Scientist: The target is a type II toxin-antitoxin system RelE/ParE family toxin: MSTDDTAVAIFHSEAEREIGRLDATDSNDALTAIINCLSHPVPESVIEKGYENCKELQQLRQGDLRLYVTLVTDIPDYTVLWVFAVKKHRYRNLQKFDARACGKVRALREISSDEIEGYLQRNEALTLEKLRQTREKL
The starting nanobody, numbered sequentially, is: QVQLQESGGGLVQPGGSLRLSCAASGSTDSILLMGWYRQVPGKERELVATINYGGSTKFADSARGRFTISRGNAKNTVYLQMNNLKPEDTAVYYCWSLSLSSPADGTWGQGTQVTVSS

In silico complex, binder last:
């Protein structure tokens, strides 16, 4: 990640709903995983490898939570973590994703700086500062 | 966007009870917390109580034991039951919510006046 990049998280509506339904400890953990990834000097190093048939769909772990994400670092001025889903899983991983779901992940990775700025204006993208402030109130 | 509509404020005698209601509308799927703050003129808003989707609650020390907070069946409504009210509970009570898409300070209702007086 370039040191000049603004790091942001963008949540798919399913992930937003799932985080809203977690208890306070788990929702804190979900935001913590995202903050730790985006604030890390090498965010890629905290991402678990994606699925064999969809390398773009990646995971973060925090406690019992799995966050399904894709990290995009090749956009001018921005590093983006898309968050698609948040699940409590303890006993197994799914080994394959539906090809249609993978196509959607790939399309989202084509996001432009102008589109990210739109998300920020609508409060639909969260900077590290906003993530930390939101977590503090949980 | 989330909109919050409070109701239930009014004038009550010391020792009395009131139940405040708040209905959330709009983009309610991403709400993390709902709750109540209160404000006495010239002072900062202070937390009274919050509740998350799963029913976990937090209370300010001044409210613990006298107030309860609950969510309605649809989870878009929150209630503050205030018992054994005291003159120092007089304030404007604001419904409040926090979501991923809200400002970092959360979203505020317009407020409802609670006055505890003889």
């Amino acid at each position: 990640m370039s040191t000049d990049d603004t790091a942001v998280a963008i949540f798919h509506s399913e992930a937003e709903r799932e985080i809203g339904r977690l208890d306070a400890t788990d929702s804190n953990d979900a935001l913590t995983a995202i903050i730790n990834c985006l604030s890390h000097p090498v965010p890629e190093s905290v991402i678990e490898k994606g699925y064999e048939n969809c390398k773009e769909l990646q995971q973060l772990r925090q406690g019992d939570l799995r966050l399904y994400v894709t990290l995009v670092t090749d956009i001018p001025d921005y590093t983006v973590l898309w968050v698609f889903a948040v699940k409590k899983h303890r006993y197994r991983n799914l080994q394959k994703f539906d090809a249609r779901a993978c196509g959607k992940v790939r399309a989202l990775r084509e996001i432009s700086s102008d589109e990210i700025e739109g998300y920020l204006q609508r409060n639909e993208a969260l900077t590290l500062e906003k993530l930390r402030q939101t977590r503090e109130k949980l | 966007q989330v909109q919050l509509q409070e109701s239930g404020g009014g004038l009550v005698q010391p020792g009395g009870s009131l139940r405040l209601s708040c209905a959330a509308s709009g983009s309610t799927d991403s709400i993390l917390l709902m709750g109540w703050y209160r404000q006495v003129p010239g002072k900062e808003r202070e937390l009274v109580a919050t509740i998350n989707y799963g029913g976990s609650t937090k209370f300010a020390d001044s409210a613990r034991g006298r107030f309860t907070i609950s969510r309605g069946n649809a989870k878009n409504t929150v209630y503050l039951q205030m018992n054994n009210l005291k003159p120092e509970d007089t304030a404007v009570y604001y419904c409040w919510s926090l979501s991923l898409s809200s400002p970092a300070d959360g979203t505020w209702g317009q407020g409802t006046q609670v006055t505890v007086s003889s």

Colleague: All structures and binding changes here come from computational prediction, not laboratory measurement.

Scientist: Does p.Leu100Tyr in the nanobody make the predicted association less stable?

Colleague: Yes, much less stable. Leu100 in CDR3 nestles among target Phe11, Glu16, Ile19 and Leu126, and its backbone hydrogen-bonds to target Lys130. The mutant has no reliable docking arrangement, so tyrosine is probably too bulky or polar for this largely hydrophobic pocket.

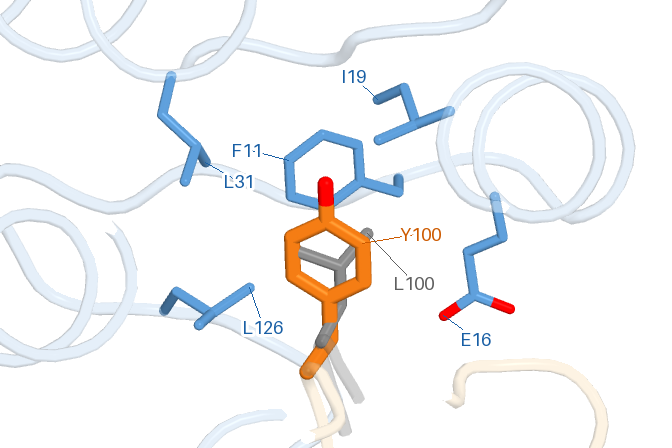
p.Leu100Tyr near Phe11, Glu16, Ile19 and Leu126, with the old side chain gray, the new one orange and target residues blue. Here and below, any dashes link polar atoms that lie close in one sampled model; only those that persist from model to model count as bonds in the text.

Scientist: The p.Ser30Lys mutant and the reference, our best design so far, should bind about equally. True or false?

Colleague: False; it is predicted to bind better and becomes the reference. Ser30 in CDR1 merely rests against target Glu16. Lysine forms a salt bridge with it and hydrogen-bonds to target Ser13. Nanobody Asp29 also gains a salt bridge to target Arg17, so matching charges along this helix plausibly help. The backbone of nanobody Ala104 gains a hydrogen bond to target Lys137.

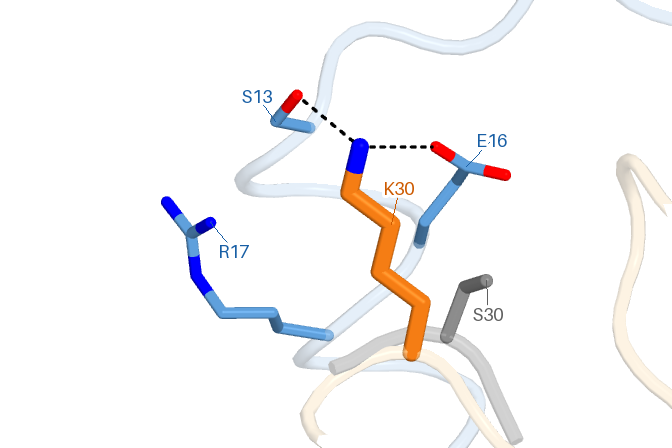
p.Ser30Lys beside target Ser13, Glu16 and Arg17.

Scientist: Can p.Leu100Lys be regarded as beneficial for predicted engagement?

Colleague: No, it is strongly detrimental. Leucine's fit against target Phe11 and Leu126 gives way to an uncertain placement of the nanobody. Burying a charge there is likely costly, even with target Glu16 nearby.

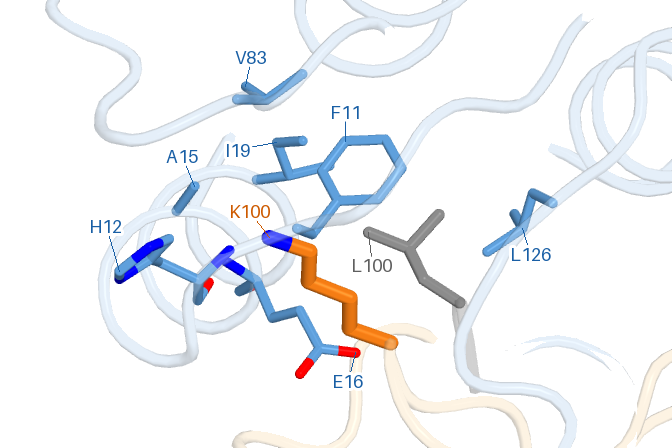
p.Leu100Lys overlaid on the earlier design's pose, near target Phe11, Glu16, Ile19 and Leu126.

Scientist: Is p.Asp29Thr predicted to improve on the reference?

Colleague: No, it is a step backward. Aspartate pairs with target Arg17, whereas neutral threonine hardly reaches it. A new hydrogen bond from nanobody Asn52 to the backbone of target Leu22 apparently fails to compensate.

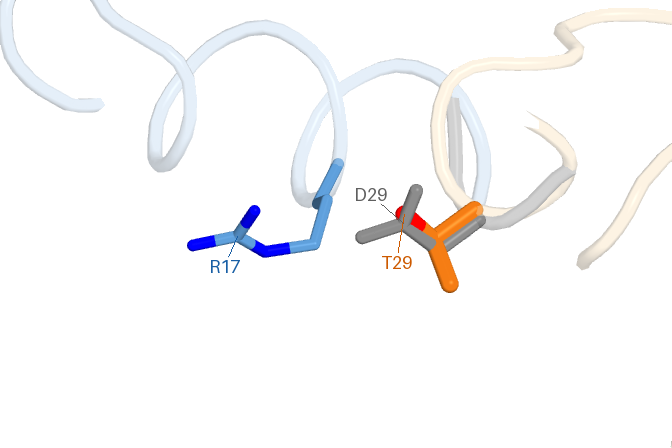
p.Asp29Thr beside target Arg17.

Scientist: Does p.Asp29Met make the modelled association less stable?

Colleague: Yes, less stable. Methionine lies against target Arg17 but cannot form a salt bridge, and neighboring nanobody Lys30 loses its contact with target Ser13.

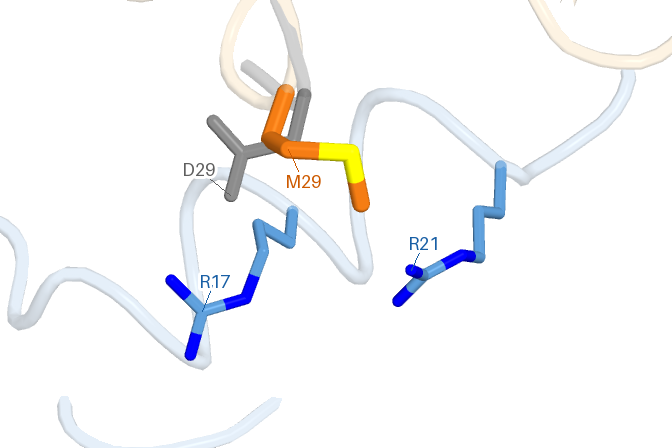
p.Asp29Met near target Arg17 and Arg21.

Scientist: The p.Lys30Arg + p.Ser102Trp mutant should bind about as well as the reference. True or false?

Colleague: False; predicted binding is far worse. In the reference, Lys30 engages target Ser13 and Glu16, and the backbone of Ser102 in CDR3 bonds to target Lys130. The mutant cannot be placed with confidence. Arginine keeps the charge and tryptophan adds considerable bulk, but their effects cannot be separated.

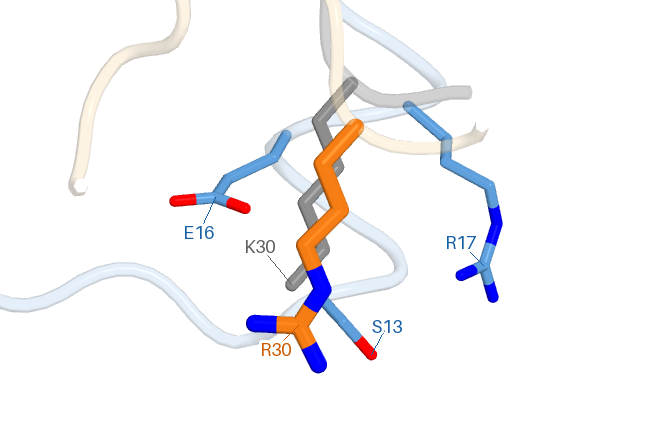
The p.Lys30Arg substitution beside target Ser13, Glu16 and Arg17.

Scientist: Is p.Tyr53Gln + p.Ser102Thr beneficial for computed engagement?

Colleague: No, it is highly detrimental. Position 53 in CDR2 trades packing against target Arg21 for a hydrogen bond between its backbone and that of target Gly20. Thr102 keeps the bond to target Lys130, but nanobody Ala104 loses its bond to target Lys137. Either substitution could be responsible.

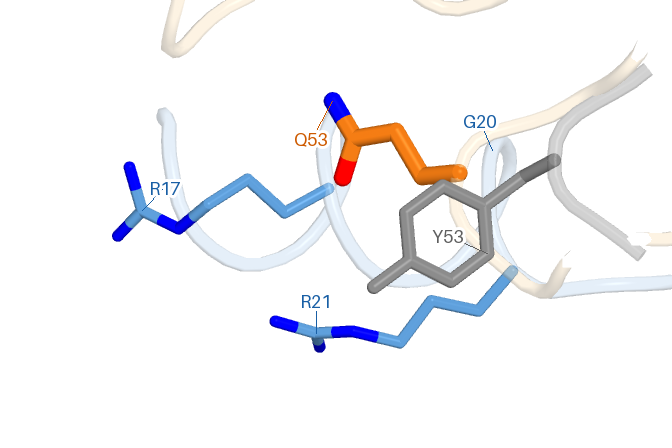
The p.Tyr53Gln substitution near target Arg17, Gly20 and Arg21.

Scientist: Is p.Asp29Ser expected to improve on the reference?

Colleague: No, it is a setback. Serine still touches target Arg17, but without the salt bridge, suggesting that a small polar group cannot replace the charge.

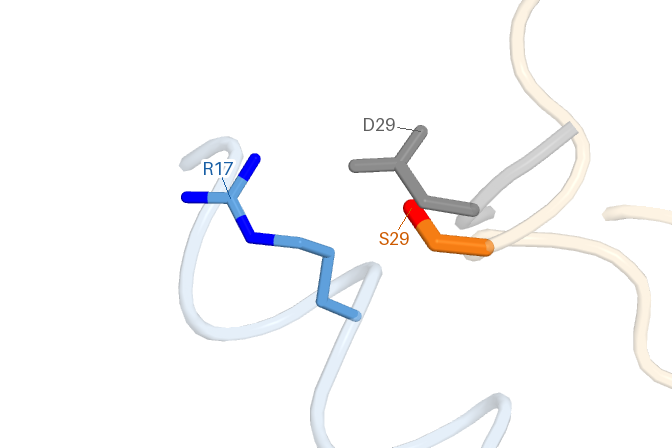
p.Asp29Ser beside target Arg17.

Scientist: Does p.Asp29Leu destabilize the predicted association?

Colleague: Yes, greatly. Leucine only grazes target Arg17, and nanobody Lys30 lets go of target Ser13, although nanobody Tyr53 gains contact with target Gly20. Threonine, methionine, serine and leucine all forfeit the salt bridge, the likely shared cause. The contacts do not explain why leucine fares worst.

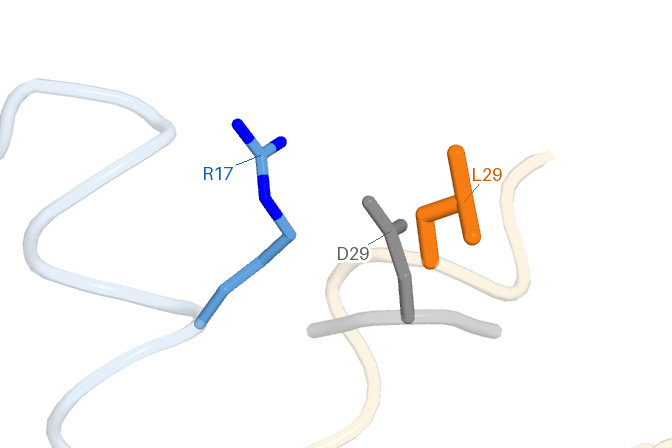
p.Asp29Leu beside target Arg17.

Scientist: The p.Leu100Phe mutant and the reference should bind about equally. True or false?

Colleague: False; it is predicted to bind worse. Phenylalanine retains leucine's contacts and adds target Ile19, Leu31 and Thr134. It does less harm than tyrosine or lysine, consistent with a hydrophobic pocket, but leucine's shape seems to suit it better despite touching less.

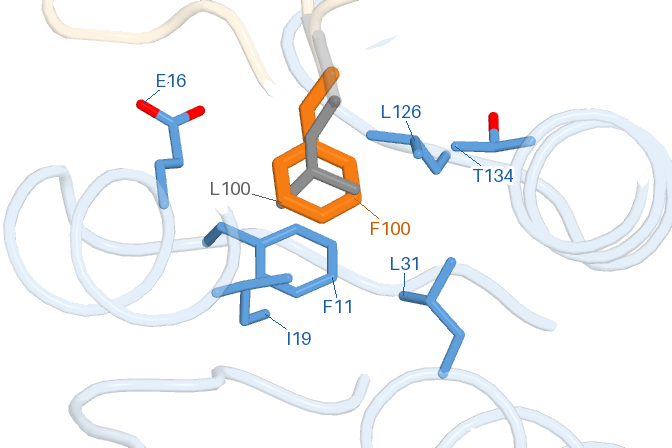
p.Leu100Phe among target Phe11, Glu16, Ile19, Leu31, Leu126 and Thr134.

Scientist: Can p.Tyr53Trp be considered beneficial for modelled engagement?

Colleague: No, it is inconsequential, and the reference stays. Tryptophan lies against target Arg21 as tyrosine does and also covers target Gly20, but the larger ring brings no evident advantage.

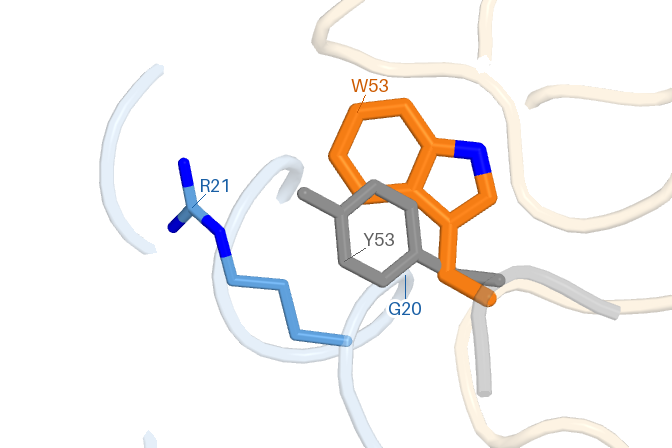
p.Tyr53Trp beside target Gly20 and Arg21.

Scientist: Is p.Ser56Asp predicted to improve on the reference?

Colleague: Yes, it is an improvement and becomes the new reference. Ser56 in CDR2 has no consistent contact with the target, and aspartate just brushes target Asp23 and Ala24. Such faint contact, close to another acid, does not explain the gain.

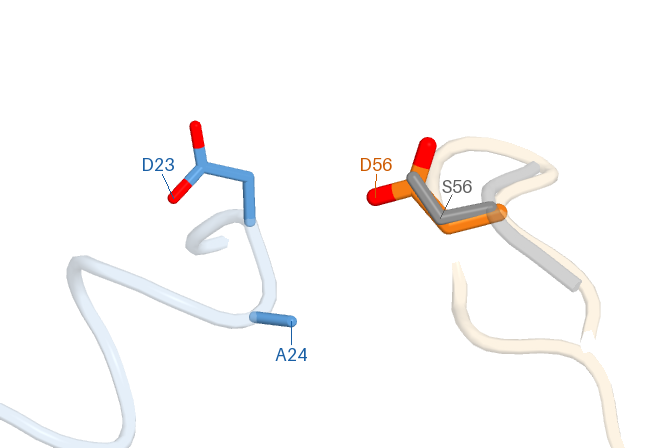
p.Ser56Asp near target Asp23 and Ala24.

Scientist: Does p.Leu32Phe make the computed association less stable?

Colleague: Yes, less stable. Leu32 in CDR1 sits against target Ile19 and Leu138. Phenylalanine keeps Leu138 but exchanges Ile19 for target Gly20 and Thr134. Meanwhile, nanobody Leu100 picks up Ile19 and nanobody Ser101 hydrogen-bonds to target Glu16. The ring may be forcing a less favorable fit.

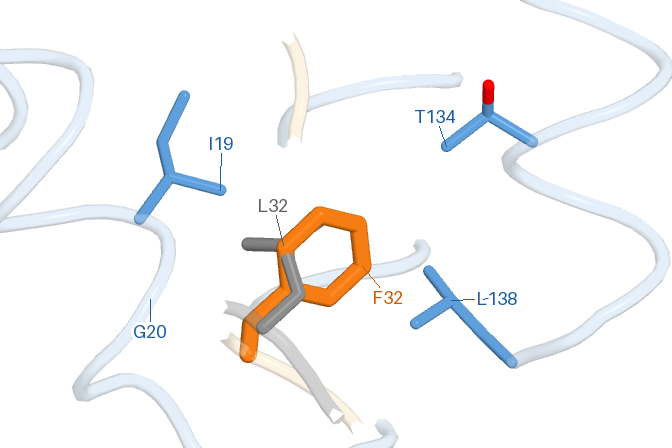
p.Leu32Phe among target Ile19, Gly20, Thr134 and Leu138.

Scientist: The p.Asp56Leu + p.Lys58Arg mutant should bind about as well as the reference. True or false?

Colleague: False; predicted binding is much worse. Leu56 makes closer contact with target Ala24 than aspartate does. However, Lys58 in CDR2 hydrogen-bonds to the backbone of target Leu138, while arginine only skims that residue and target Lys137. Losing that bond, the earlier aspartate gain, or both could account for the drop.

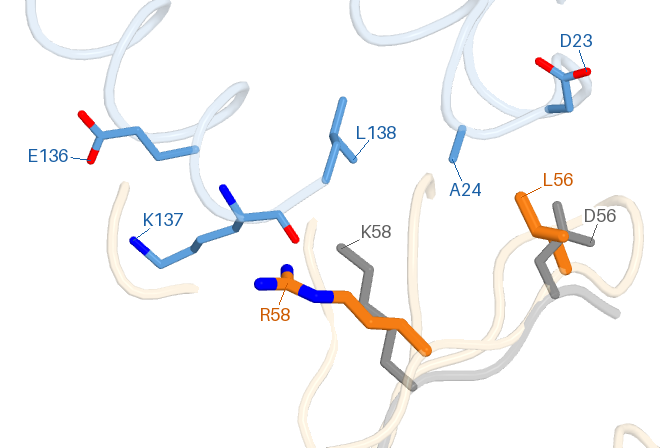
p.Asp56Leu + p.Lys58Arg near target Asp23, Ala24, Lys137 and Leu138.

Scientist: Is p.Lys30Gly + p.Tyr53Arg beneficial for predicted engagement?

Colleague: No, it is very detrimental. Glycine gives up lysine's bonds to target Ser13 and Glu16, and nanobody Asp29 loses its salt bridge to target Arg17. Arg53 hydrogen-bonds to the backbone of target Gly20, but brings positive charge beside target Arg21. The lost CDR1 charge pairs are a plausible cause, though neither substitution is isolated.

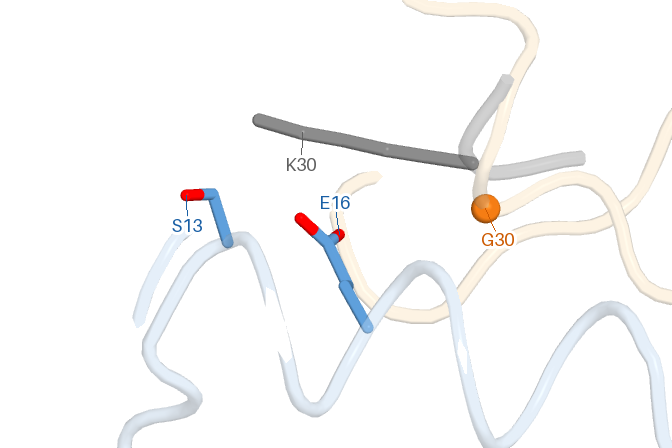
The p.Lys30Gly substitution beside target Ser13 and Glu16.

Scientist: Is p.Tyr53Asp expected to improve on the reference?

Colleague: No, they are roughly equal, so tyrosine stays. Aspartate makes only glancing contact with target Gly20 and Arg21 and forms no salt bridge. With tryptophan also neutral, tyrosine's packing against Arg21 seems dispensable.

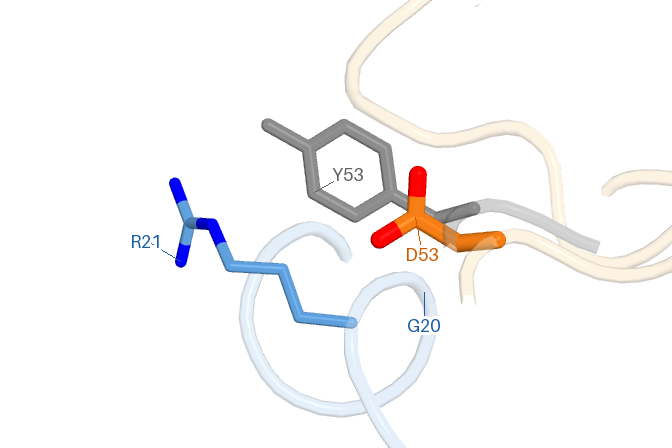
p.Tyr53Asp near target Gly20 and Arg21.

Scientist: Does p.Tyr53Gln + p.Gly54Val make the predicted association less stable?

Colleague: No, it becomes more stable, and this mutant is now the reference. Gln53 leaves target Arg21 and hydrogen-bonds to the backbone of target Gly20. Val54 rests on target Asp23, where glycine makes no lasting contact. Nanobody Asp56 settles against target Ala24, despite the like charge of Asp23. CDR2 appears better seated on this target loop. Gln53 fares badly in the earlier mutant with Thr102, so the credit belongs to the pair.

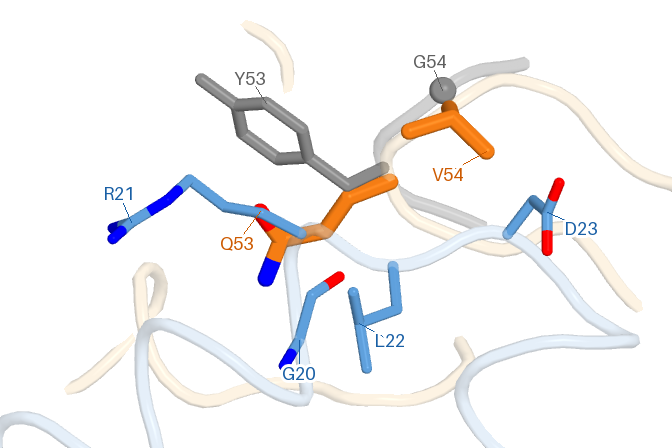
p.Tyr53Gln + p.Gly54Val along target Gly20, Arg21, Leu22 and Asp23.

Scientist: The p.Val54Gly + p.Ala104Ser mutant and the reference should bind about equally. True or false?

Colleague: False; it is predicted to bind worse. Ser104 keeps the backbone bond to target Lys137 and adds a hydrogen bond to target Gln133. But Gly54 loses contact with target Asp23, nanobody Gln53 loses its bond to target Gly20, and nanobody Asp56 leaves target Ala24. Valine may support its neighbors, although serine could contribute to the decline.

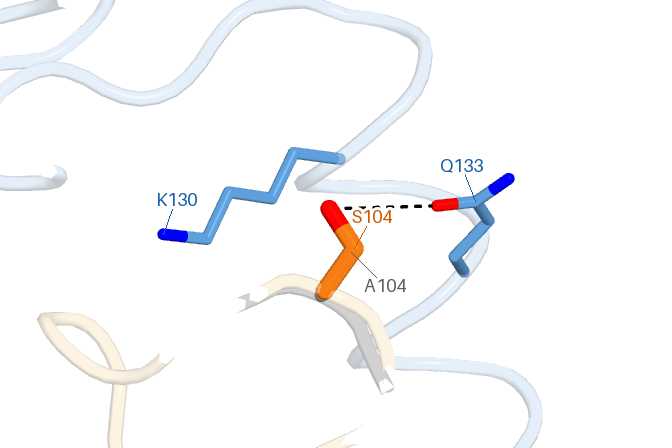
The p.Ala104Ser substitution near target Lys130 and Gln133.

Scientist: Which design is best overall?

Colleague: The one carrying p.Ser30Lys + p.Tyr53Gln + p.Gly54Val + p.Ser56Asp. Its interface is modelled with confidence, and it is predicted to bind far better than the starting nanobody: QVQLQESGGGLVQPGGSLRLSCAASGSTDKILLMGWYRQVPGKERELVATINQVGDTKFADSARGRFTISRGNAKNTVYLQMNNLKPEDTAVYYCWSLSLSSPADGTWGQGTQVTVSS

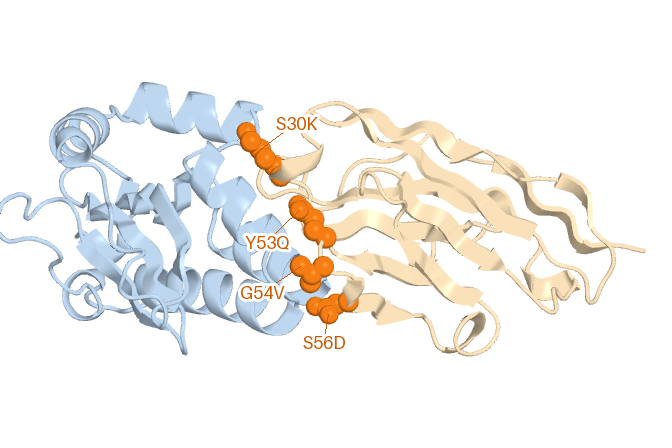
The final complex, with the target pale blue, the nanobody pale orange and side chains that differ from the start as orange spheres.

Scientist: What does this target want from a binder?

Colleague: The predictions favor complementary charges in CDR1, with Asp29 facing target Arg17 and Lys30 facing target Glu16 and Ser13. They favor leucine at nanobody position 100, in the pocket by target Phe11 and Leu126, and at position 32, against target Ile19 and Leu138.

In CDR2, they favor polar Gln53 together with branched Val54, plus Asp56, along the target stretch from Gly20 to Ala24. Lys58 reaching the backbone of target Leu138 looks worth keeping, as do the backbone bonds from nanobody Ser102 and Ala104 to target Lys130 and Lys137, though none is tested alone. Nanobody Leu33, Trp96 and Leu98 supply packing around target Lys137 but are never varied.

The predictions argue against removing the charge at nanobody position 29, placing aromatics at 100 or phenylalanine at 32, and burying lysine at 100. Extra contacts alone do not reliably improve predicted binding.